Interviewer: The target is a ModE family transcriptional regulator from Campylobacterales: MSSIDDKLDFNLSNEQKRIVFENLDENKKLSCLKAFKVAKKIKVEAKDMSAITKSLGIKITDCELGVFGFLDFLAKDEEIYNRLKNSYKEQRIPCIDLWQEAKNSSLKIVGSTVKNSDIEVSYCQLGCFREKKGLKSGNQS

The starting binder is a 63-residue minibinder: NIEDLDDLYLEYRELSPERRKKFKEIVKKGEVTIENLYFISEDVVEWAKENEDKVKKFLKLVQ

Here is the predicted structure of the unmutated complex.
């Protein structure tokens, strides 16, 4: 029978931990895109990566959509922006849907478009946030 | 492993500042071939041969 603490005990092997640590950047953080690659290598679900890295004392950084981290972004692409606004009635779009749009172009262009527009990102695929960073469920902080 | 344009851009982003600047100069001069992409990643050539449209998009991002 699982206990409440099972969610905080990911039971990572030494090899799995080694893989996580060897992919950290010079600031000992794990970039968003690297976190997906690591999840695949250590055979865990992407949605668990935020909790896993937190249990190891590691922060995820450099969101490809610009919600957090320090990536540089390019100019907004108006064609991509218009397509997103036509497809989504609300300003808030789940991360996974933005990544699907990026398959037609690139994460860099879609992320740049999001970063430089009124589009808000929700439901980080890695589990870092459900709503855009900095507002934590709106008025709850 | 290079499986998509975004993987190639990640490898480019992880180059040293000096190597990134040098690659951008080569791209601006129009001197990049598929074989020259090994400058970024050793295993990119086979992928690039099958994904020329994505390579073109990558080069536009780098400029």
């Amino acid at each position: 029978m699982s206990s409440i603490d099972d969610k905080l005990d990911f039971n990572l092997s030494n090899e799995q931990k080694r893989i996580v640590f060897e992919n950290l950047d010079e600031n000992k953080k794990l970039s968003c895109l690297k976190a997906f690659k690591v999840a695949k290598k250590i055979k865990v679900e992407a949605k668990d990566m935020s909790a896993i890295t937190k249990s190891l004392g590691i922060k995820i950084t450099d969101c490809e959509l610009g919600v957090f981290g320090f990536l540089d972004f390019l100019a907004k692409d108006e064609e991509i922006y218009n397509r997103l606004k036509n497809s989504y009635k609300e300003q808030r779009i789940p991360c996974i849907d933005l990544w699907q749009e990026a398959k037609n172009s690139s994460l860099k262009i879609v992320g740049s478009t999001v970063k430089n527009s009124d589009i808000e990102v929700s439901y980080c695929q890695l589990g870092c946030f459900r709503e855009k960073k900095g507002l934590k469920s709106g008025n709850q902080s | 492993n290079i499986e998509d344009l975004d993987d190639l851009y990640l490898e480019y982003r992880e180059l040293s500042p000096e190597r990134r600047k040098k690659f951008k100069e080569i791209v601006k001069k129009g001197e990049v071939t598929i074989e020259n992409l090994y400058f970024i990643s050793e295993d990119v050539v086979e992928w690039a041969k099958e994904n020329e449209d994505k390579v073109k998009k990558f080069l536009k991002l780098v400029q």

Where do they meet?

Designer: Mostly along the binder's first helix. Its L10 rests against target L33, K34 and K37, and its acidic D7 and E14 pair with two of those lysines. Binder Y9 and, from helix 5, L61 lean on target K108. All structures and binding effects here are computed, not measured.

Interviewer: True or false: swapping in E50N, E52P and K57F strengthens binding.

Designer: False; predicted binding weakens. Binder positions 50 and 52 make no lasting target contact. In helix 5, K57 grazes target N104 and S105, while F57 lies against S105. Binder E3 loses its salt bridge to target K40, but no single swap can be blamed.

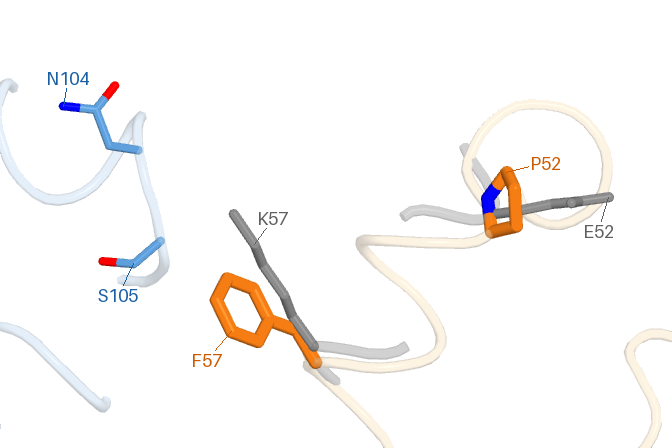
K57F and E52P with target N104 and S105, old side chains in gray, new in orange and target residues in blue. In every panel, a dashed line is a polar contact in that particular model; the description keeps to bonds found in a majority of the models.

Interviewer: Does Y9L make the association less stable?

Designer: Yes, far less, by prediction. The tyrosine lies against target K108, and with leucine no reliable pose emerges. A broad aromatic ring probably suits that long lysine better than a shorter, branched chain does.

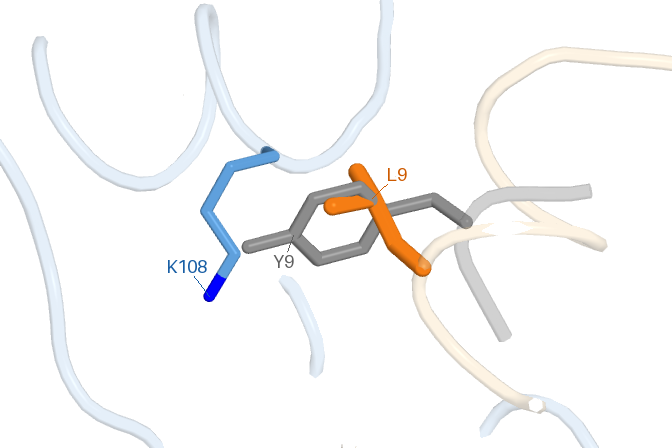
Y9L with target K108.

Interviewer: Suppose the parent sequence, our best so far, acquires K57F alone. Which way does binding move?

Designer: Sharply downward, the prediction says. The lysine only brushes target N104 and S105, yet phenylalanine leaves the binder without a dependable placement. A rigid ring may fit this edge poorly, although the first design tolerates it better.

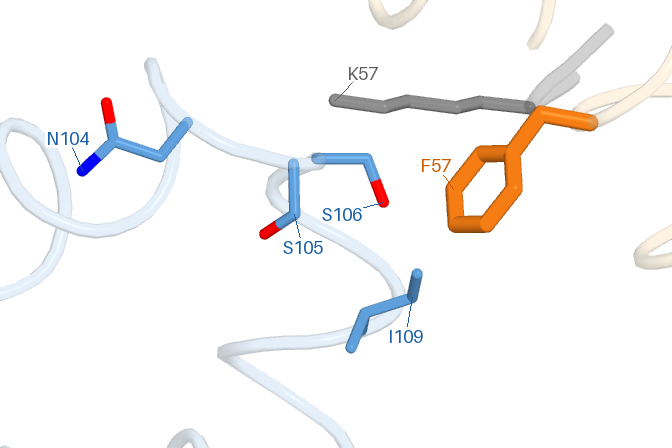
K57F with target N104, S105, S106 and I109.

Interviewer: Is the design with E14Y and K56E a stronger binder than the parent, or a weaker one?

Designer: A stronger one, as modelled, so both swaps carry forward. Binder E14 forms a salt bridge with target K34. Y14 instead nestles against target L24, D25, S31 and K34, hydrogen-bonding to the backbone of N23 and S31, and the pose shifts. Position 56 stays clear of the target, so I suspect the tyrosine, which offers both a broad surface and a hydroxyl, though neither swap appears alone.

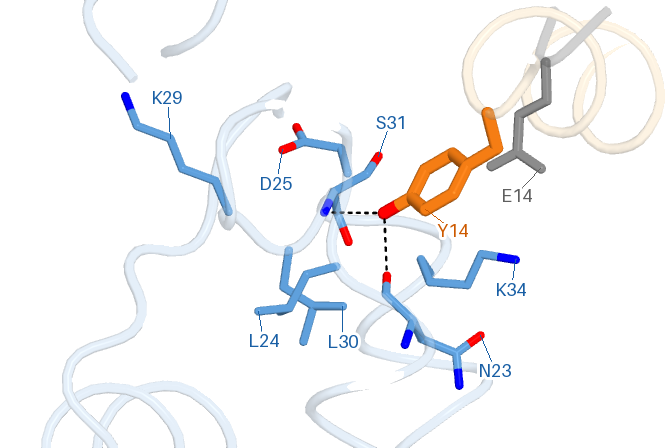
E14Y with target N23, L24, D25, S31 and K34.

Interviewer: True or false: V44A improves binding.

Designer: False; predicted binding falls steeply. V44, in binder helix 4, has no steady hold on the target, yet alanine gives no trustworthy pose. Contacts don't explain this; perhaps the valine supports the binder's fold.

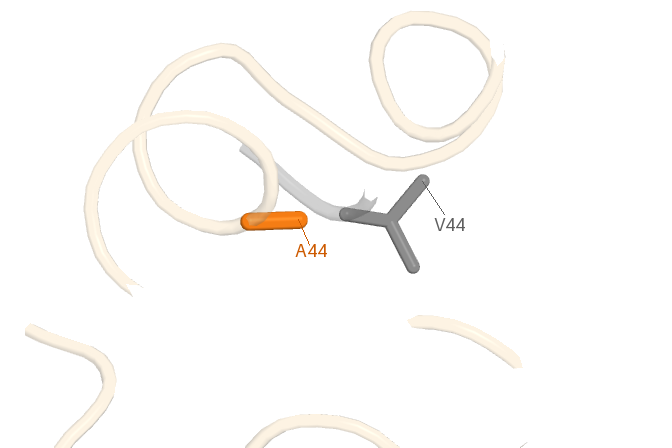
V44A, with no target residue close enough to draw.

Interviewer: Would L61Q destabilize the complex?

Designer: Yes, greatly, in the computation. The leucine now sits against target F73, L74 and K108, and with glutamine the binder has no convincing placement. A polar amide is presumably a poor partner for this greasy patch.

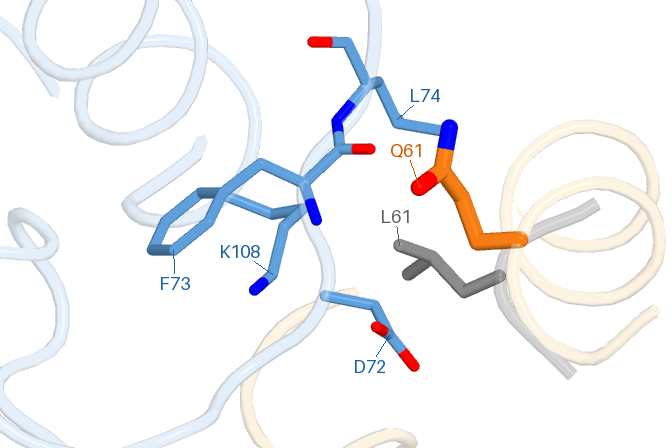
L61Q laid onto the parent's pose, with target D72, F73, L74 and K108.

Interviewer: If the parent takes on N36D and F39I, where does binding go?

Designer: Far down, most likely, going by the prediction. Neither residue in binder helix 3 keeps a target contact, but the pose becomes uncertain. The cause could be internal to the binder, and could be either swap.

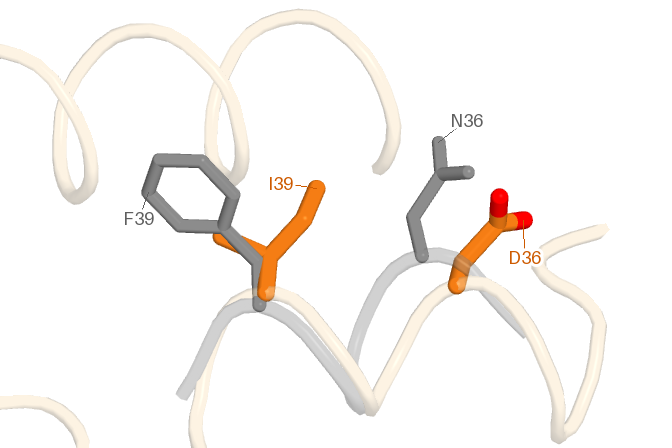
N36D and F39I, with no target residue near enough to show.

Interviewer: Which describes the design with L5V and L37F, stronger or weaker?

Designer: Much weaker, as predicted, with no reliable pose. Binder L5 touches target K108, which a shorter valine might not reach. Binder L37 has no stable target contact, so a ring there might instead disturb the fold.

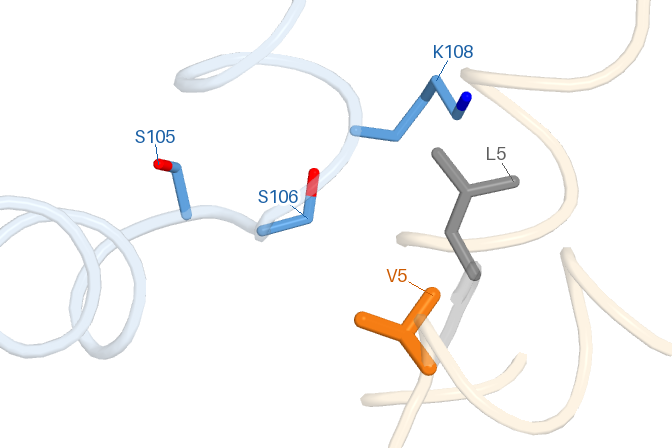
L5V with target S105, S106 and K108.

Interviewer: True or false: K57L strengthens binding.

Designer: True, predicted binding improves, and the parent keeps this swap. In the current pose K57 lies against target L74 and I109, while leucine touches just L74. Binder Y9 gains contact with target L71, although binder R13 loses its links to target S31 and E64. Setting an uncharged, hydrophobic side chain beside L74 plausibly outweighs such losses.

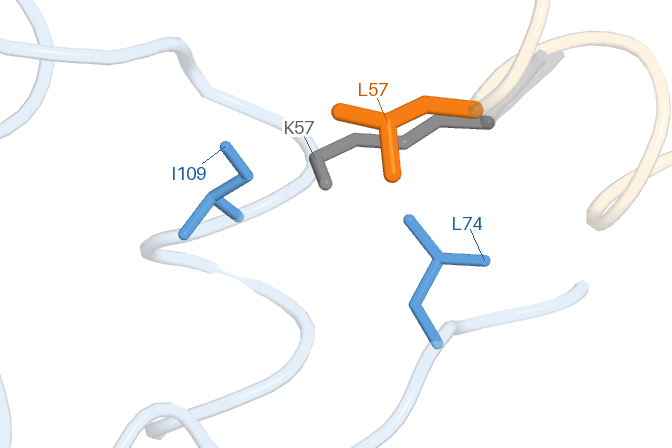
K57L with target L74 and I109.

Interviewer: Do P17K, V45L and L61V together make the association less stable?

Designer: Yes, the computed loss is large. In binder helix 2, P17 rests on target E26, whereas K17 makes a backbone hydrogen bond to it. Position 45 stays off the target. Binder L61 covers target D72, F73, L74 and K108, but valine retains only the last two. That shrinkage may matter, though it isn't isolated.

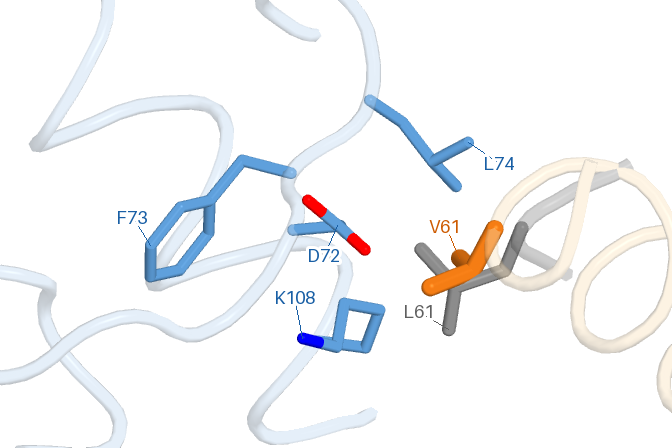
L61V with target D72, F73, L74 and K108.

Interviewer: Imagine the parent with P17K, E31K and Y38K. Which direction does binding take?

Designer: Upward, the prediction suggests, and all three join the parent. K17 again replaces proline's contact with a backbone hydrogen bond to target E26, while binder positions 31 and 38 make no lasting contact. Extra positive charge may suit the target's acidic D25 and E26, but the credit can't be divided. The result does cast suspicion on the previous design's other two swaps.

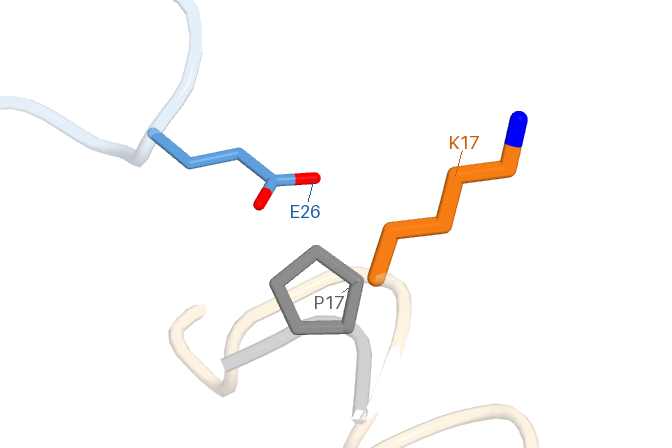
P17K with target E26.

Interviewer: Is a design with D4S, L57F and L61V stronger or weaker?

Designer: Weaker, as computed. Binder position 4 stays off the target, F57 touches target L74 as leucine does, and V61 keeps only L74 of its patch. Binder Y9 loses target L71 and its hydrogen bond to the D72 backbone. New salt bridges, from binder E11 and R13 to target K34 and E64 respectively, apparently don't compensate.

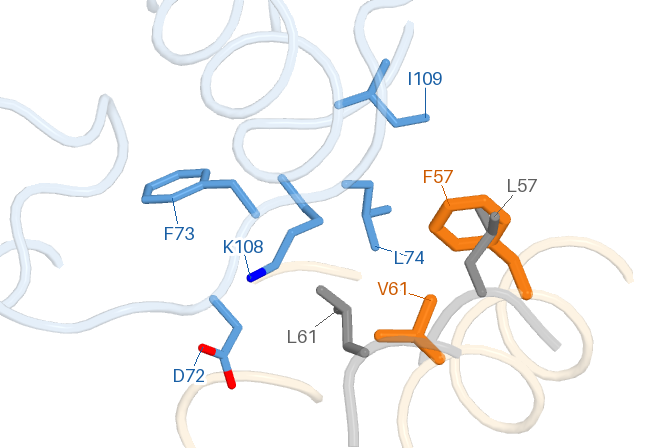
L57F and L61V with target D72, F73, L74, K108 and I109.

Interviewer: True or false: E18S, V45L and L57F tighten binding.

Designer: False; predicted binding is far weaker, and the placement is unreliable. Of the three original residues, only L57 has a steady target partner, L74. Both V45L and L57F appear in earlier losing combinations, so the blame remains unsettled.

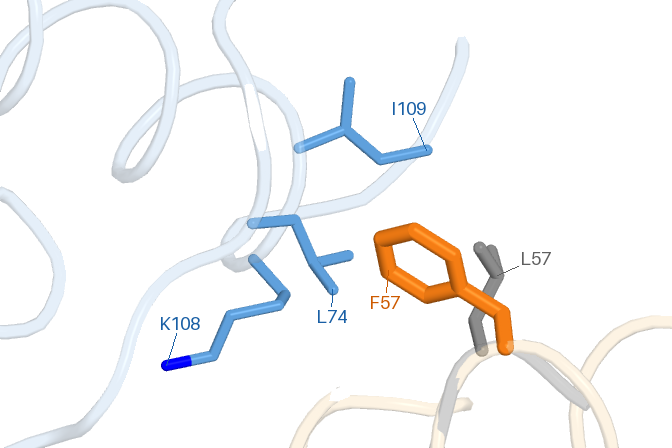
L57F laid onto the parent's pose, with target L74, K108 and I109.

Interviewer: Does L57F by itself make the complex less stable?

Designer: Yes, much less, as modelled. The ring reaches target K108 and I109 as well as L74, and binder R13 regains its salt bridge to target E64. But binder Y9 again loses its hydrogen bond to the target's D72 backbone. I infer that the extra bulk disturbs how the binder sits, though contacts don't explain why the loss is milder alongside D4S and L61V.

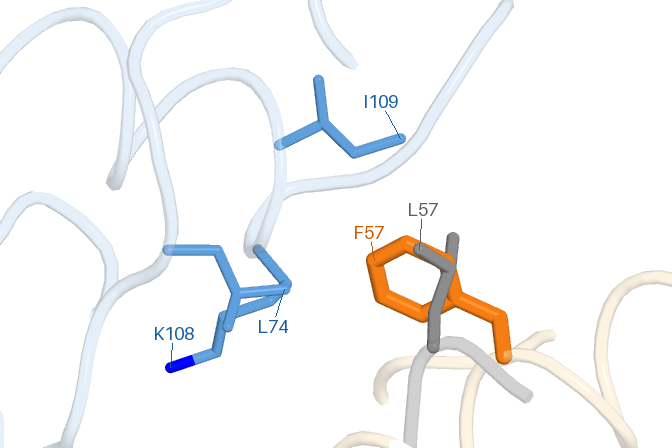
L57F with target L74, K108 and I109.

Interviewer: Give the parent Y9K, L10R and K17R. Which way would binding go?

Designer: Steeply down, by prediction, with no credible pose. Binder Y9 touches target L71, D72 and K108, L10 touches target L33, K34 and K37, and K17 bonds to target E26. The first two swaps put positive charges beside target lysines in place of hydrophobic surface, so repulsion and lost packing are both plausible.

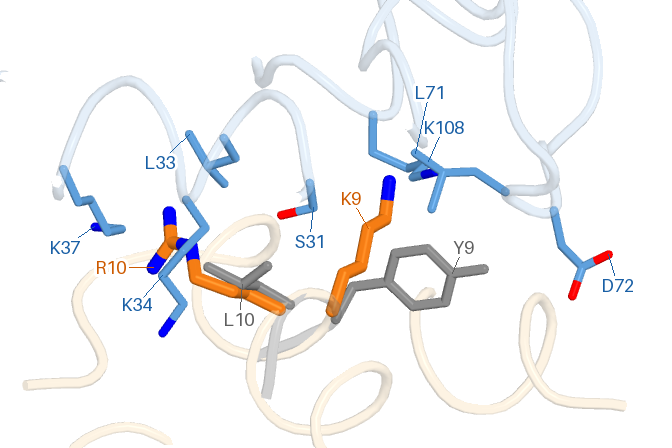
Y9K and L10R laid onto the parent's pose, with target L33, K34, K37, L71, D72 and K108.

Interviewer: Would you call the design with D7V, L15M and L61A stronger or weaker?

Designer: Far weaker in the prediction, which finds no settled placement. Valine cannot replace binder D7's salt bridge to target K37, and alanine is probably too small for L61's patch around target F73 and L74. Binder L15 only skims target E26. Any of the three could contribute.

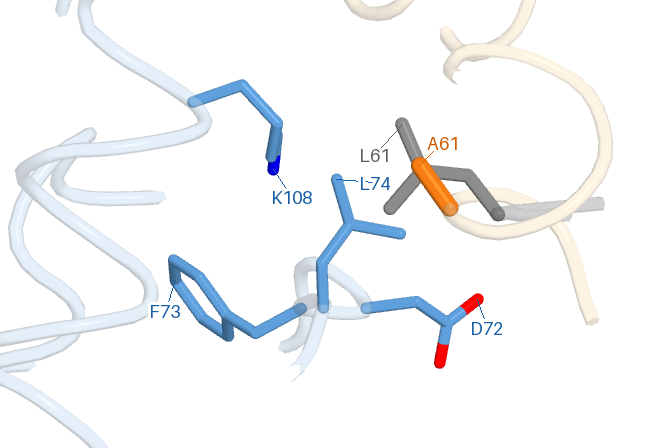
L61A laid onto the parent's pose, with target D72, F73, L74 and K108.

Interviewer: True or false: Y12F, Y14D and L61I strengthen binding.

Designer: False; computed binding drops heavily and the pose shifts. Binder position 12 remains off the target. D14 makes a salt bridge with target K34 but forfeits the tyrosine's packing and backbone hydrogen bonds. I61 gains target I109 while losing D72 and F73. As with E14, a charge pair seems a poor substitute for the tyrosine, though other swaps cloud both comparisons.

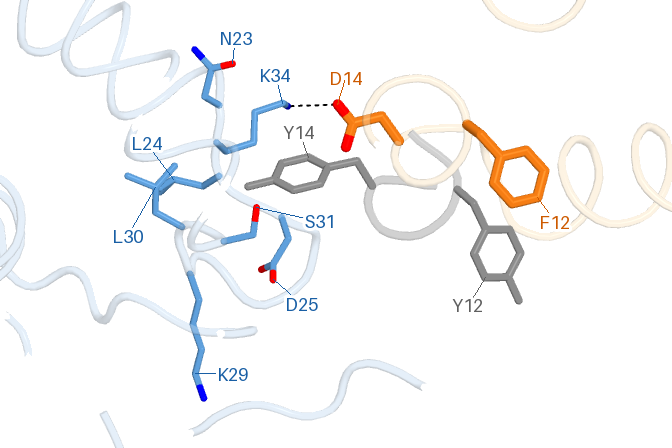
Y14D and Y12F with target N23, L24, D25, S31 and K34.

Interviewer: Does K60Y make the association less stable?

Designer: Yes, predicted stability declines. The lysine in binder helix 5 hardly reaches target L74, whereas tyrosine rests against it. That added contact doesn't explain the loss.

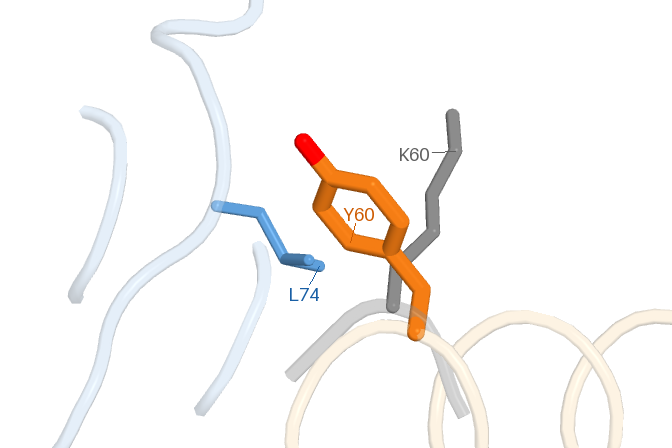
K60Y with target L74.

Interviewer: Which design comes out best overall?

Designer: The one carrying E14Y, P17K, E31K, Y38K, K56E and K57L. It is predicted to bind far better than the start, with a confidently modelled interface: NIEDLDDLYLEYRYLSKERRKKFKEIVKKGKVTIENLKFISEDVVEWAKENEDKVELFLKLVQ

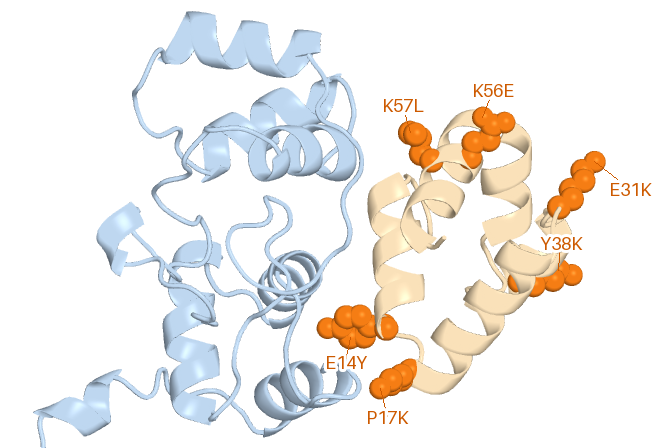
The final complex, with the target pale blue, the binder pale orange and side chains that differ from the start as orange spheres.

Interviewer: So what does this target want from a binder?

Designer: The predictions favor a first helix with tyrosine at 9, against target L71, D72 and K108, and tyrosine at 14, reaching the target's N23 and S31 backbone. Leucines at 5 and 10 lie against target lysines. Binder D6 bonds to the backbone of target L107 and K108, and binder D7, R13 and R20 pair with target K37, D62 and E26 respectively, while binder K17 also bonds to E26. In helix 5, they favor leucines at 57 and 61, beside target L74.

They argue against rings at 57 or 60, glutamine at 61 and leucine at 9. From combined swaps only, they also discourage smaller or beta-branched residues at 61, acids at 14 and positive charges at 9 and 10. Even away from the interface, they warn against trimming binder V44.